Substitutions in a nanobody against ribonuclease VapC

The target is ribonuclease VapC: MILVDTSAWIEWLIGSPTGEKLSEHLPEQGEWLVPTMVQLELAKWLTREVGEDKADQVIAFTQVCHVVPLDTEIALAAAESCREHKLATADAIIFATARAQGAMLLTCDAHFEGLPGVTLIEKIRA

The starting nanobody, numbered sequentially rather than by an antibody scheme: QVQLVESGGGMVQPGGSLRLSCAASGFTFSKHAMSWVRRAPGKGPEWVSTISGNGGFTSYAESVEGRFTISRDNAKNTLYLQMNSLKPEDTALYYCAKNKYGPLYDEYDYWGQGTQVTVSS

A model of the two together, with the target as the first chain:
Amino acid sequence: MILVDTSAWIEWLIGSPTGEKLSEHLPEQGEWLVPTMVQLELAKWLTREVGEDKADQVIAFTQVCHVVPLDTEIALAAAESCREHKLATADAIIFATARAQGAMLLTCDAHFEGLPGVTLIEKIRA
Amino acid sequence: QVQLVESGGGMVQPGGSLRLSCAASGFTFSKHAMSWVRRAPGKGPEWVSTISGNGGFTSYAESVEGRFTISRDNAKNTLYLQMNSLKPEDTALYYCAKNKYGPLYDEYDYWGQGTQVTVSS
């Protein structure tokens, strides 16, 4: 199971040099873990940047992946991660979701660097 | 020397089916989003469908949603378009196109010569 966080989703979907690099690490749909927090962040970004039609199509794709909702267990673990790792709320929820599922977290967000079970794909400057 | 070569076009009756193929060479096929674009007589290009490099994300124009299926075989460097329930308005020259960016954008840097699909009533 691989949790692809919002930063990696975006790089892949826009086809940036970073997205091209991380594409080799992307899972198949059955191994693609999608927290509802990532769906929230994607829906906001996509609607603003490329419009509602493209946003709807990407969200539909996430719904055939393994969607993990924010529940009490994950929320409480995320609260601890905020304190322990100095993560912002959304990042803490994403990290706690990966931990609860035993999934590797694939990200382009340097805030996750050094955390357990994280694969960081550093952004490639053009 | 990116090359895209379409095939599988032809004449078909309304309600029929066709499968288009596009043989790709000259780039790392699996790393790039690919699209089908069509041009009907007297009209400009119309985006039909896009597939991500890994094949996981697909998107379709509303006019073909539910009837057409894009797919790819990265081991064979081949893009496909399965067209079912064809209508006369699907008559067009169909191009295989390499997306310039990712699957969210409708900009292309290479495309082939096209394959003709004719749906006659």
């Amino acid at each position: 199971m691989i949790l692809v966080d919002t930063s990696a989703w975006i790089e892949w979907l826009i086809g940036s040099p970073t997205g091209e690099k991380l594409s080799e690490h992307l899972p198949e749909q059955g191994e693609w873990l999608v927290p509802t927090m990532v769906q929230l962040e994607l829906a906001k970004w996509l609607t603003r940047e490329v419009g509602e039609d493209k946003a709807d199509q990407v969200i539909a794709f996430t719904q055939v992946c393994h969607v993990v909702p924010l529940d009490t267990e994950i929320a409480l673990a995320a609260a601890e991660s905020c304190r322990e790792h100095k993560l912002a709320t959304a990042d803490a929820i994403i990290f706690a979701t990966a931990r609860a599922q035993g999934a590797m977290l694939l990200t382009c967000d340097a805030h996750f660097e050094g955390l357990p079970g994280v694969t960081l794909i550093e952004k490639i400057r053009a | 020397q990116v090359q895209l070569v379409e095939s599988g076009g032809g004449m078909v009756q309304p309600g029929g089916s066709l499968r288009l193929s596009c043989a790709a060479s000259g780039f790392t096929f699996s790393k790039h989003a690919m699209s089908w674009v069509r041009r009907a007589p007297g009209k400009g290009p119309e985006w039909v469908s896009t597939i991500s490099g890994n094949g996981g994300f697909t998107s379709y124009a509303e006019s073909v949603e539910g009837r057409f299926t894009i797919s790819r075989d990265n081991a064979k460097n081949t893009l496909y378009l399965q067209m079912n329930s064809l209508k006369p308005e699907d008559t067009a020259l169909y191009y295989c196109a390499k997306n310039k960016y990712g699957p969210l954008y409708d900009e292309y840097d290479y495309w082939g010569q096209g394959t003709q699909v004719t749906v006659s009533s």

All structures and binding effects described here are computed predictions, and none has been measured.

1. Q: What happens when the binder takes Phe57→Met in CDR2 and Tyr105→Phe in CDR3? A: The pair is predicted to destabilize the complex greatly. At the start, Phe57 rests against target Gln57, Val58 and Phe61, while Tyr105 meets target Ile14 and Val50. The variant cannot be placed reliably on the target, so its contacts are unknown. Losing the ring at 57, the hydroxyl at 105, or both could be responsible. The starting design remains the parent, the best design so far, on which the next step builds.

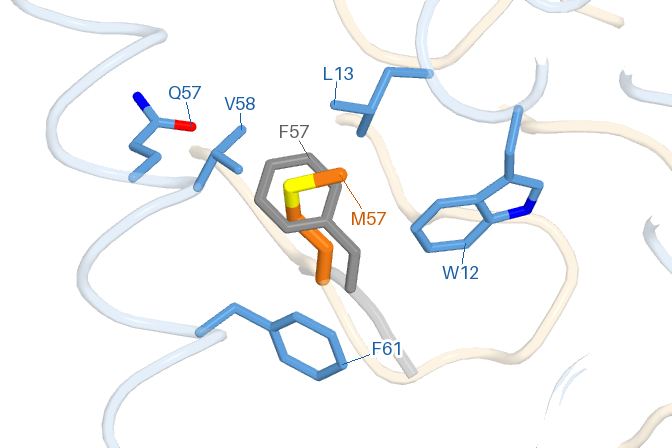
Phe57→Met near target Trp12, Leu13, Gln57, Val58 and Phe61, with the old side chain in gray, the new one in orange and target residues in blue. These views use one predicted model apiece and draw its polar contacts as dashes; the description keeps to bonds found in a majority of the models.

2. Q: What about His32→Arg in CDR1 together with Gly56→Val in CDR2? A: This variant is superior by the score and becomes the parent. His32 only grazes target Glu20, whereas the longer, positively charged arginine forms a salt bridge with it. Gly56 hardly reaches target Gln29 and Phe61, but valine supplies a side chain that lies against both, and against target Trp12. Charge pairing and added burial are both plausible gains, and this step cannot separate them.

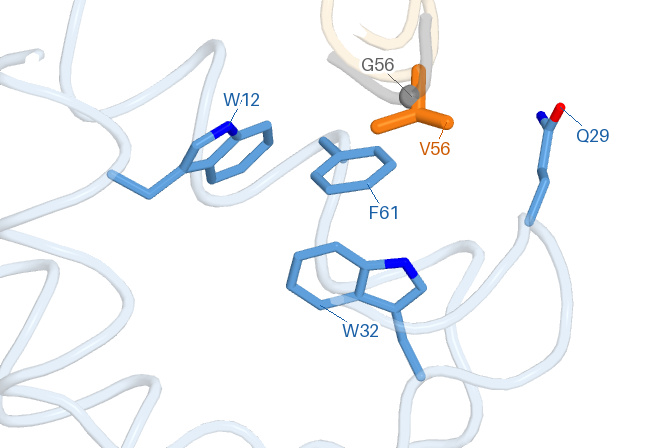
Gly56→Val beside target Trp12, Gln29, Trp32 and Phe61.

3. Q: How does Pro103→Phe in CDR3 fare? A: It is far inferior by the score, so proline stays. Pro103 sits against target Leu13. Phenylalanine instead leans on target Lys54, and its backbone hydrogen-bonds to that residue and to the backbone of Leu13. Elsewhere, binder Leu104 gains target Ile14, while binder Val56 loses target Trp12. These contacts do not explain so large a decline; perhaps the loop needs proline's rigid ring to hold its shape.

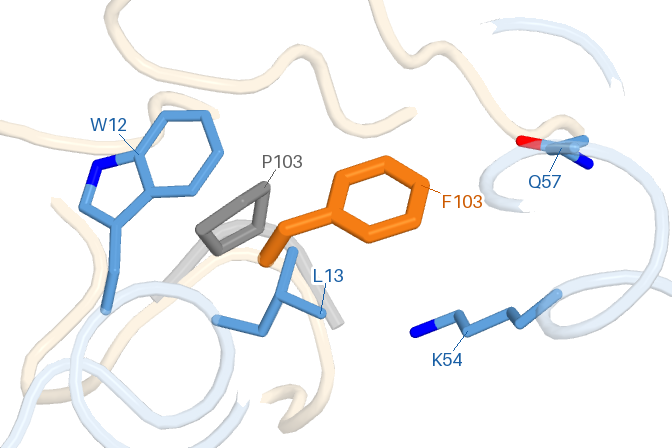
Pro103→Phe with target Trp12, Leu13, Lys54 and Gln57.

4. Q: What does Asp106→Thr do in CDR3? A: Predicted stability is essentially unchanged, and the parent is kept. Asp106 forms a salt bridge with target Lys54, while threonine makes no lasting contact with the target. The bridge therefore seems to add little, possibly because pairing two charges only just repays the cost of removing water from them.

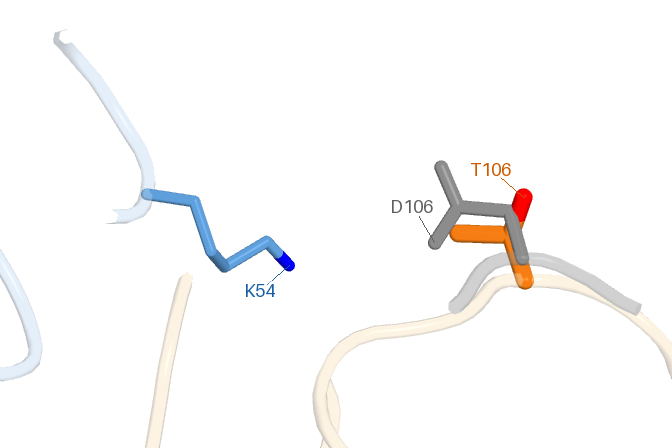
Asp106→Thr and target Lys54.

5. Q: And Tyr105→Met, one position earlier? A: The substitution is predicted to stabilize the complex and is carried forward. Tyrosine touches target Ile14 and Val50, and methionine keeps only Ile14. Binder Leu104 trades target Leu46 and Val50 for Val58, and binder Val56 picks up target Trp32. A flexible, unbranched side chain may let the surrounding interface settle more comfortably than a stiff ring does.

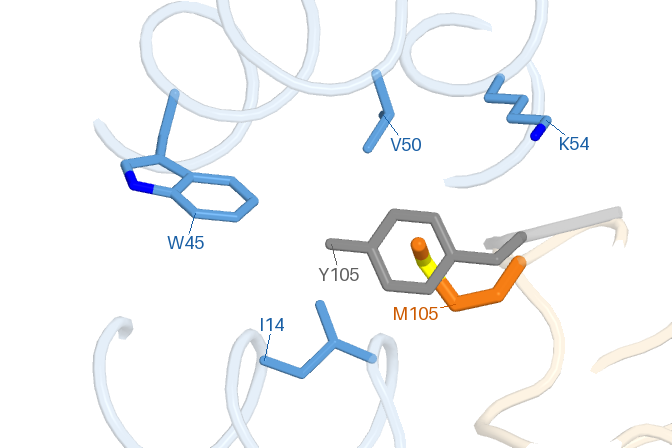
Tyr105→Met among target Ile14, Trp45, Val50 and Lys54.

6. Q: What follows from combining Ser52→Asn in CDR2 with Asp106→Gly? A: A large destabilization is predicted, and neither substitution is kept. In the parent, Ser52 lies against target Trp12 and Asp106 pairs with target Lys54. No trustworthy arrangement emerges for the variant. Asparagine might crowd the tryptophan, or glycine might loosen CDR3, but their effects cannot be told apart here.

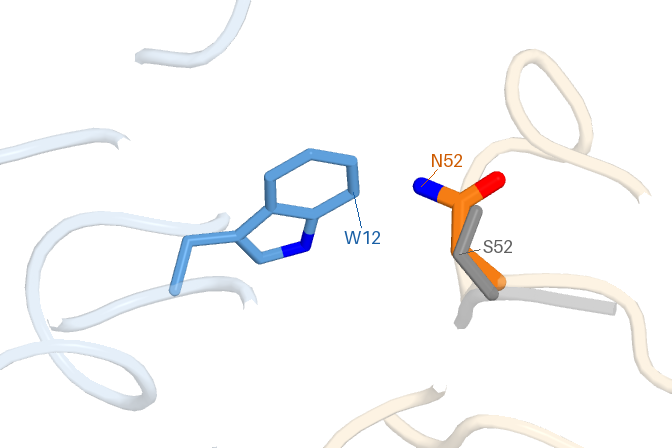
Ser52→Asn next to target Trp12.

7. Q: Where does Asp106→Gln leave the design? A: It is about level by the score, so aspartate remains. The salt bridge to target Lys54 gives way to a glancing touch from the neutral glutamine. Two differently shaped replacements have now removed the charge at no clear cost, which strengthens the inference that this bridge is dispensable.

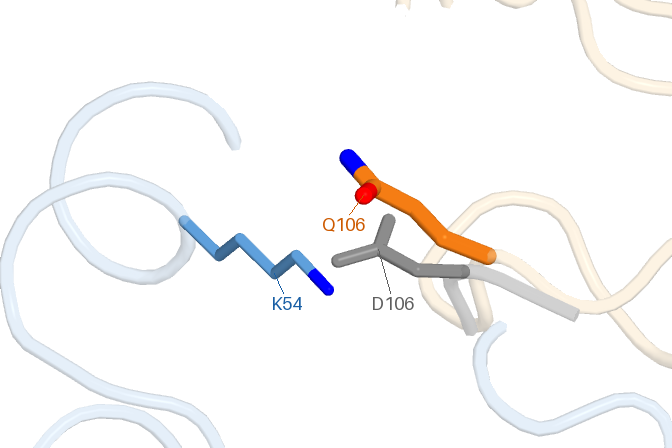
Asp106→Gln with target Lys54.

8. Q: What is the effect of Ser52→Arg on its own? A: It is predicted to destabilize the complex severely, and the parent stands. Serine fits against target Trp12, but with arginine the binder has no dependable placement. This time the loss belongs to position 52 alone. A likely reading is that a long, charged side chain cannot be accommodated where the small serine sits.

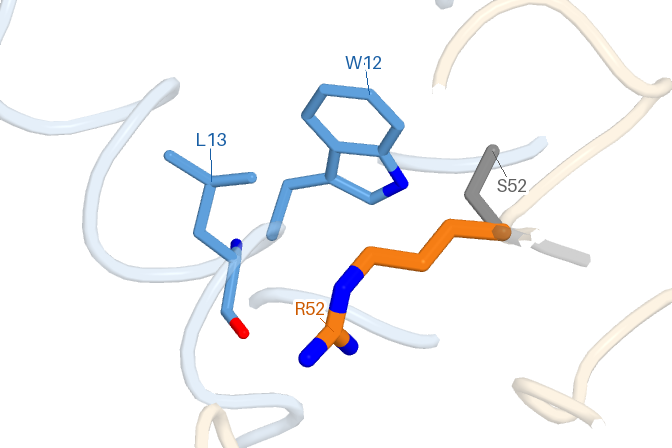
Ser52→Arg near target Trp12 and Leu13, with the variant laid onto the parent's pose.

9. Q: How do Asn54→Thr in CDR2 and Asp106→Glu perform together? A: By the score the pair is inferior, and it is dropped. Asn54 brushes target Trp12 and Leu26, whereas threonine holds no consistent contact. Glutamate preserves the salt bridge to target Lys54, and binder Val56 loses target Trp32. A disturbance of CDR2 is a reasonable suspicion, although neither substitution is tested alone.

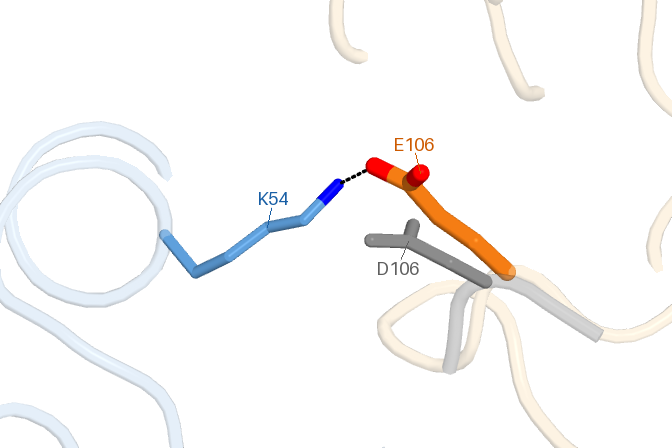
Asp106→Glu beside target Lys54.

10. Q: What comes of Met105→Phe? A: The variant is far inferior by the score, and methionine is retained. Phenylalanine keeps the contact with target Ile14 and adds Val50, but binder Leu104 loses target Val58. The rigid ring may gain its extra contact at its neighbor's expense, which is a reason to inspect the whole loop when judging one side chain.

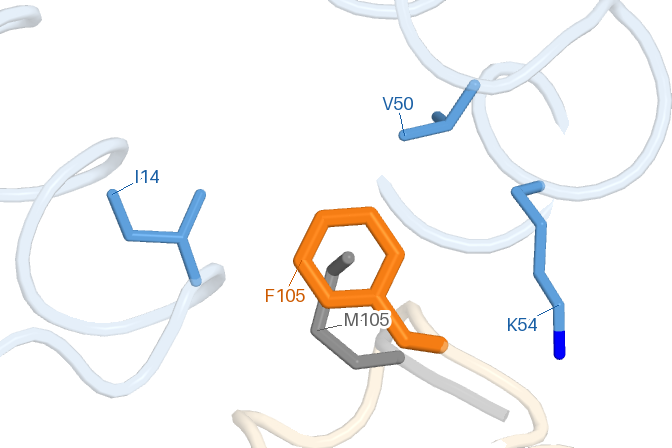
Met105→Phe with target Ile14, Val50 and Lys54.

11. Q: How does the complex respond to Ser52→Thr? A: It is predicted to be destabilized, so serine stays. Both side chains touch target Trp12, but binder Val56 now loses target Trp12 and Gln29. New contacts from binder Phe57 to target Gln57 and from binder Leu104 to target Val50 evidently do not compensate. Even one added methyl group seems to shift CDR2, consistent with tight space at position 52.

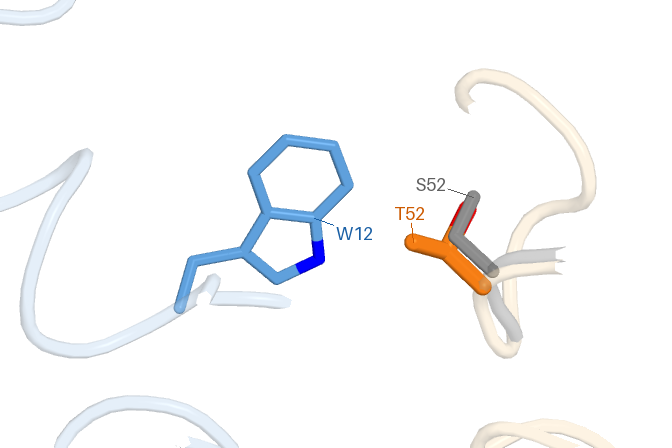
Ser52→Thr against target Trp12.

12. Q: What does Val56→Leu bring? A: Leucine is predicted to stabilize the complex, giving a new parent. It keeps valine's contacts with target Gln29, Trp32 and Phe61 while giving up Trp12. Binder Phe57 gains target Gln57, and the bridge from binder Asp106 to target Lys54 disappears, again suggesting that it matters little. Leucine's longer hydrophobic side chain probably fits this partly aromatic patch more snugly.

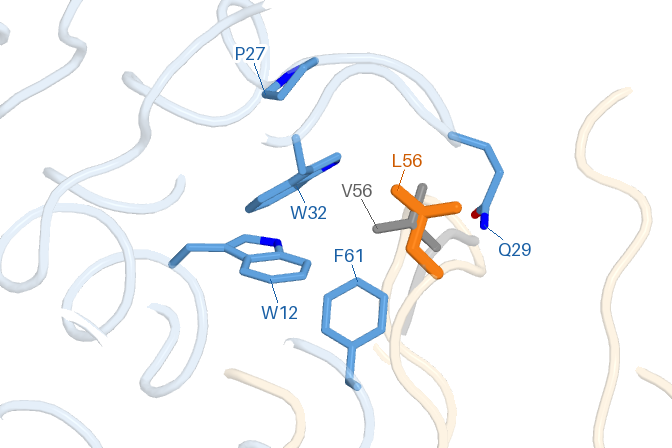
Val56→Leu among target Trp12, Pro27, Gln29, Trp32 and Phe61.

13. Q: What happens with Phe57→Gln? A: The result is far inferior by the score and is set aside. Phenylalanine lies against target Leu13, Gln57, Val58 and Phe61. With glutamine the binder docks differently, and the new side chain touches target Ser23 and hydrogen-bonds to its backbone. The ring appears to anchor the binder on a largely nonpolar surface that suits an amide poorly. Step 1 agrees with this reading, though it changes two positions.

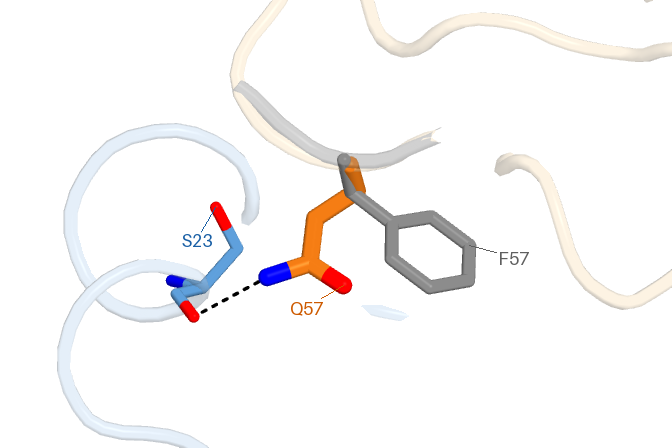
Phe57→Gln near target Ser23, with the parent binder laid onto the variant's pose.

14. Q: How does Leu56→Tyr fare alongside Tyr101→Thr in CDR3? A: Together they are predicted to destabilize the complex, and the parent is unchanged. Tyr56 retains leucine's contacts with target Gln29, Trp32 and Phe61, adds target Glu28, and hydrogen-bonds to the Gln29 backbone. Binder position 101 only skims target Ile14 and Gly15 with either residue, and binder Asp106 regains its bridge to target Lys54. The contacts leave the decline unexplained, and either substitution could cause it.

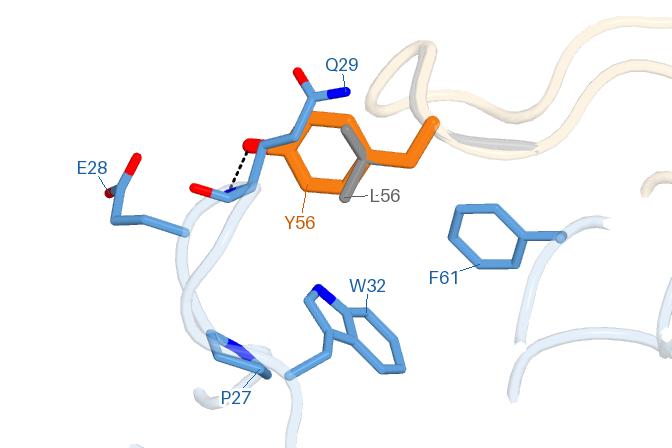
Leu56→Tyr with target Pro27, Glu28, Gln29, Trp32 and Phe61.

15. Q: What does Met105→Phe do in a parent that carries Leu56? A: It is inferior by the score, by a smaller margin than in step 10, and is not adopted. Both residues touch target Ile14. Binder Leu104, however, loses its backbone hydrogen bond to target Leu13 and its contacts with target Lys54 and Val58. Binder Asn54 gains target Trp12, and binder Asp106 pairs with Lys54 again. In both parents, then, phenylalanine seems to unseat the adjacent leucine.

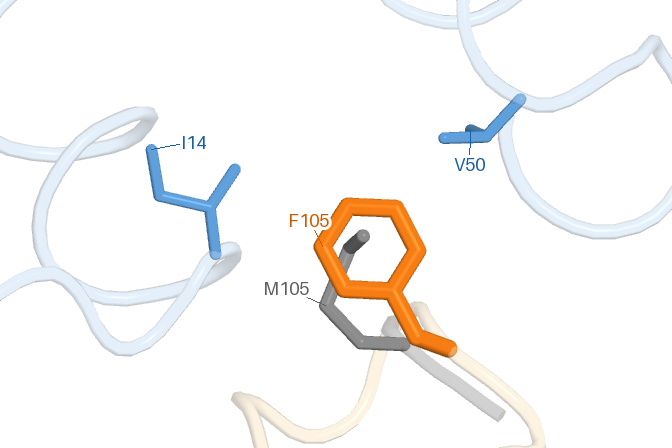
Met105→Phe beside target Ile14 and Val50.

The best design overall comes from step 12. It differs from the start by His32→Arg, Gly56→Leu and Tyr105→Met, is far superior to it by the score, and has a confidently predicted interface.

Its sequence is: QVQLVESGGGMVQPGGSLRLSCAASGFTFSKRAMSWVRRAPGKGPEWVSTISGNGLFTSYAESVEGRFTISRDNAKNTLYLQMNSLKPEDTALYYCAKNKYGPLMDEYDYWGQGTQVTVSS

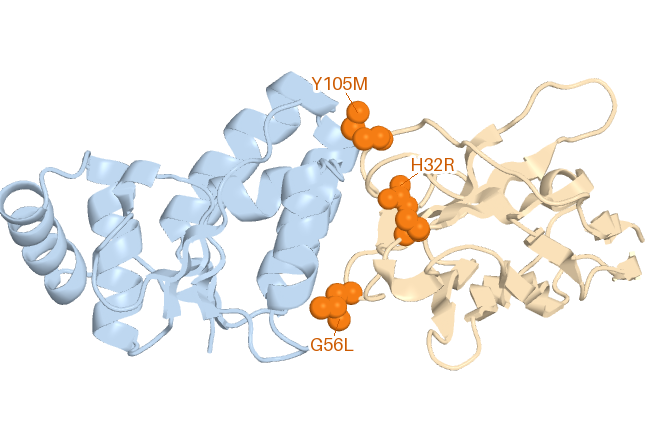
The whole final complex, with the target in pale blue, the binder in pale orange and the side chains that differ from the start as orange spheres.

What does this target want from a binder? In CDR2, the predictions favor leucine at 56 against target Gln29, Trp32 and Phe61, and phenylalanine at 57 against target Leu13, Gln57, Val58 and Phe61, with a small serine at 52 beside target Trp12. Nearby, framework Tyr60 adds a backbone hydrogen bond to target Gln57. In CDR1, the favored design pairs Lys31 and Arg32 with target Glu24 and Glu20, although neither positive charge is tested in isolation.

In CDR3, the predictions favor a loop whose Gly102 and Leu104 hydrogen-bond, backbone to backbone, with target Ile14 and Leu13. Proline at 103 and leucine at 104 cover target Leu13, and a flexible methionine at 105 rests on target Ile14. The negative charge at binder position 106 appears optional.

The predictions argue against enlarging Ser52, replacing the ring of Phe57 with a polar side chain, or putting phenylalanine at 103 or 105. They also caution against adding contacts for their own sake, since several variants gain them and still fall behind their parent.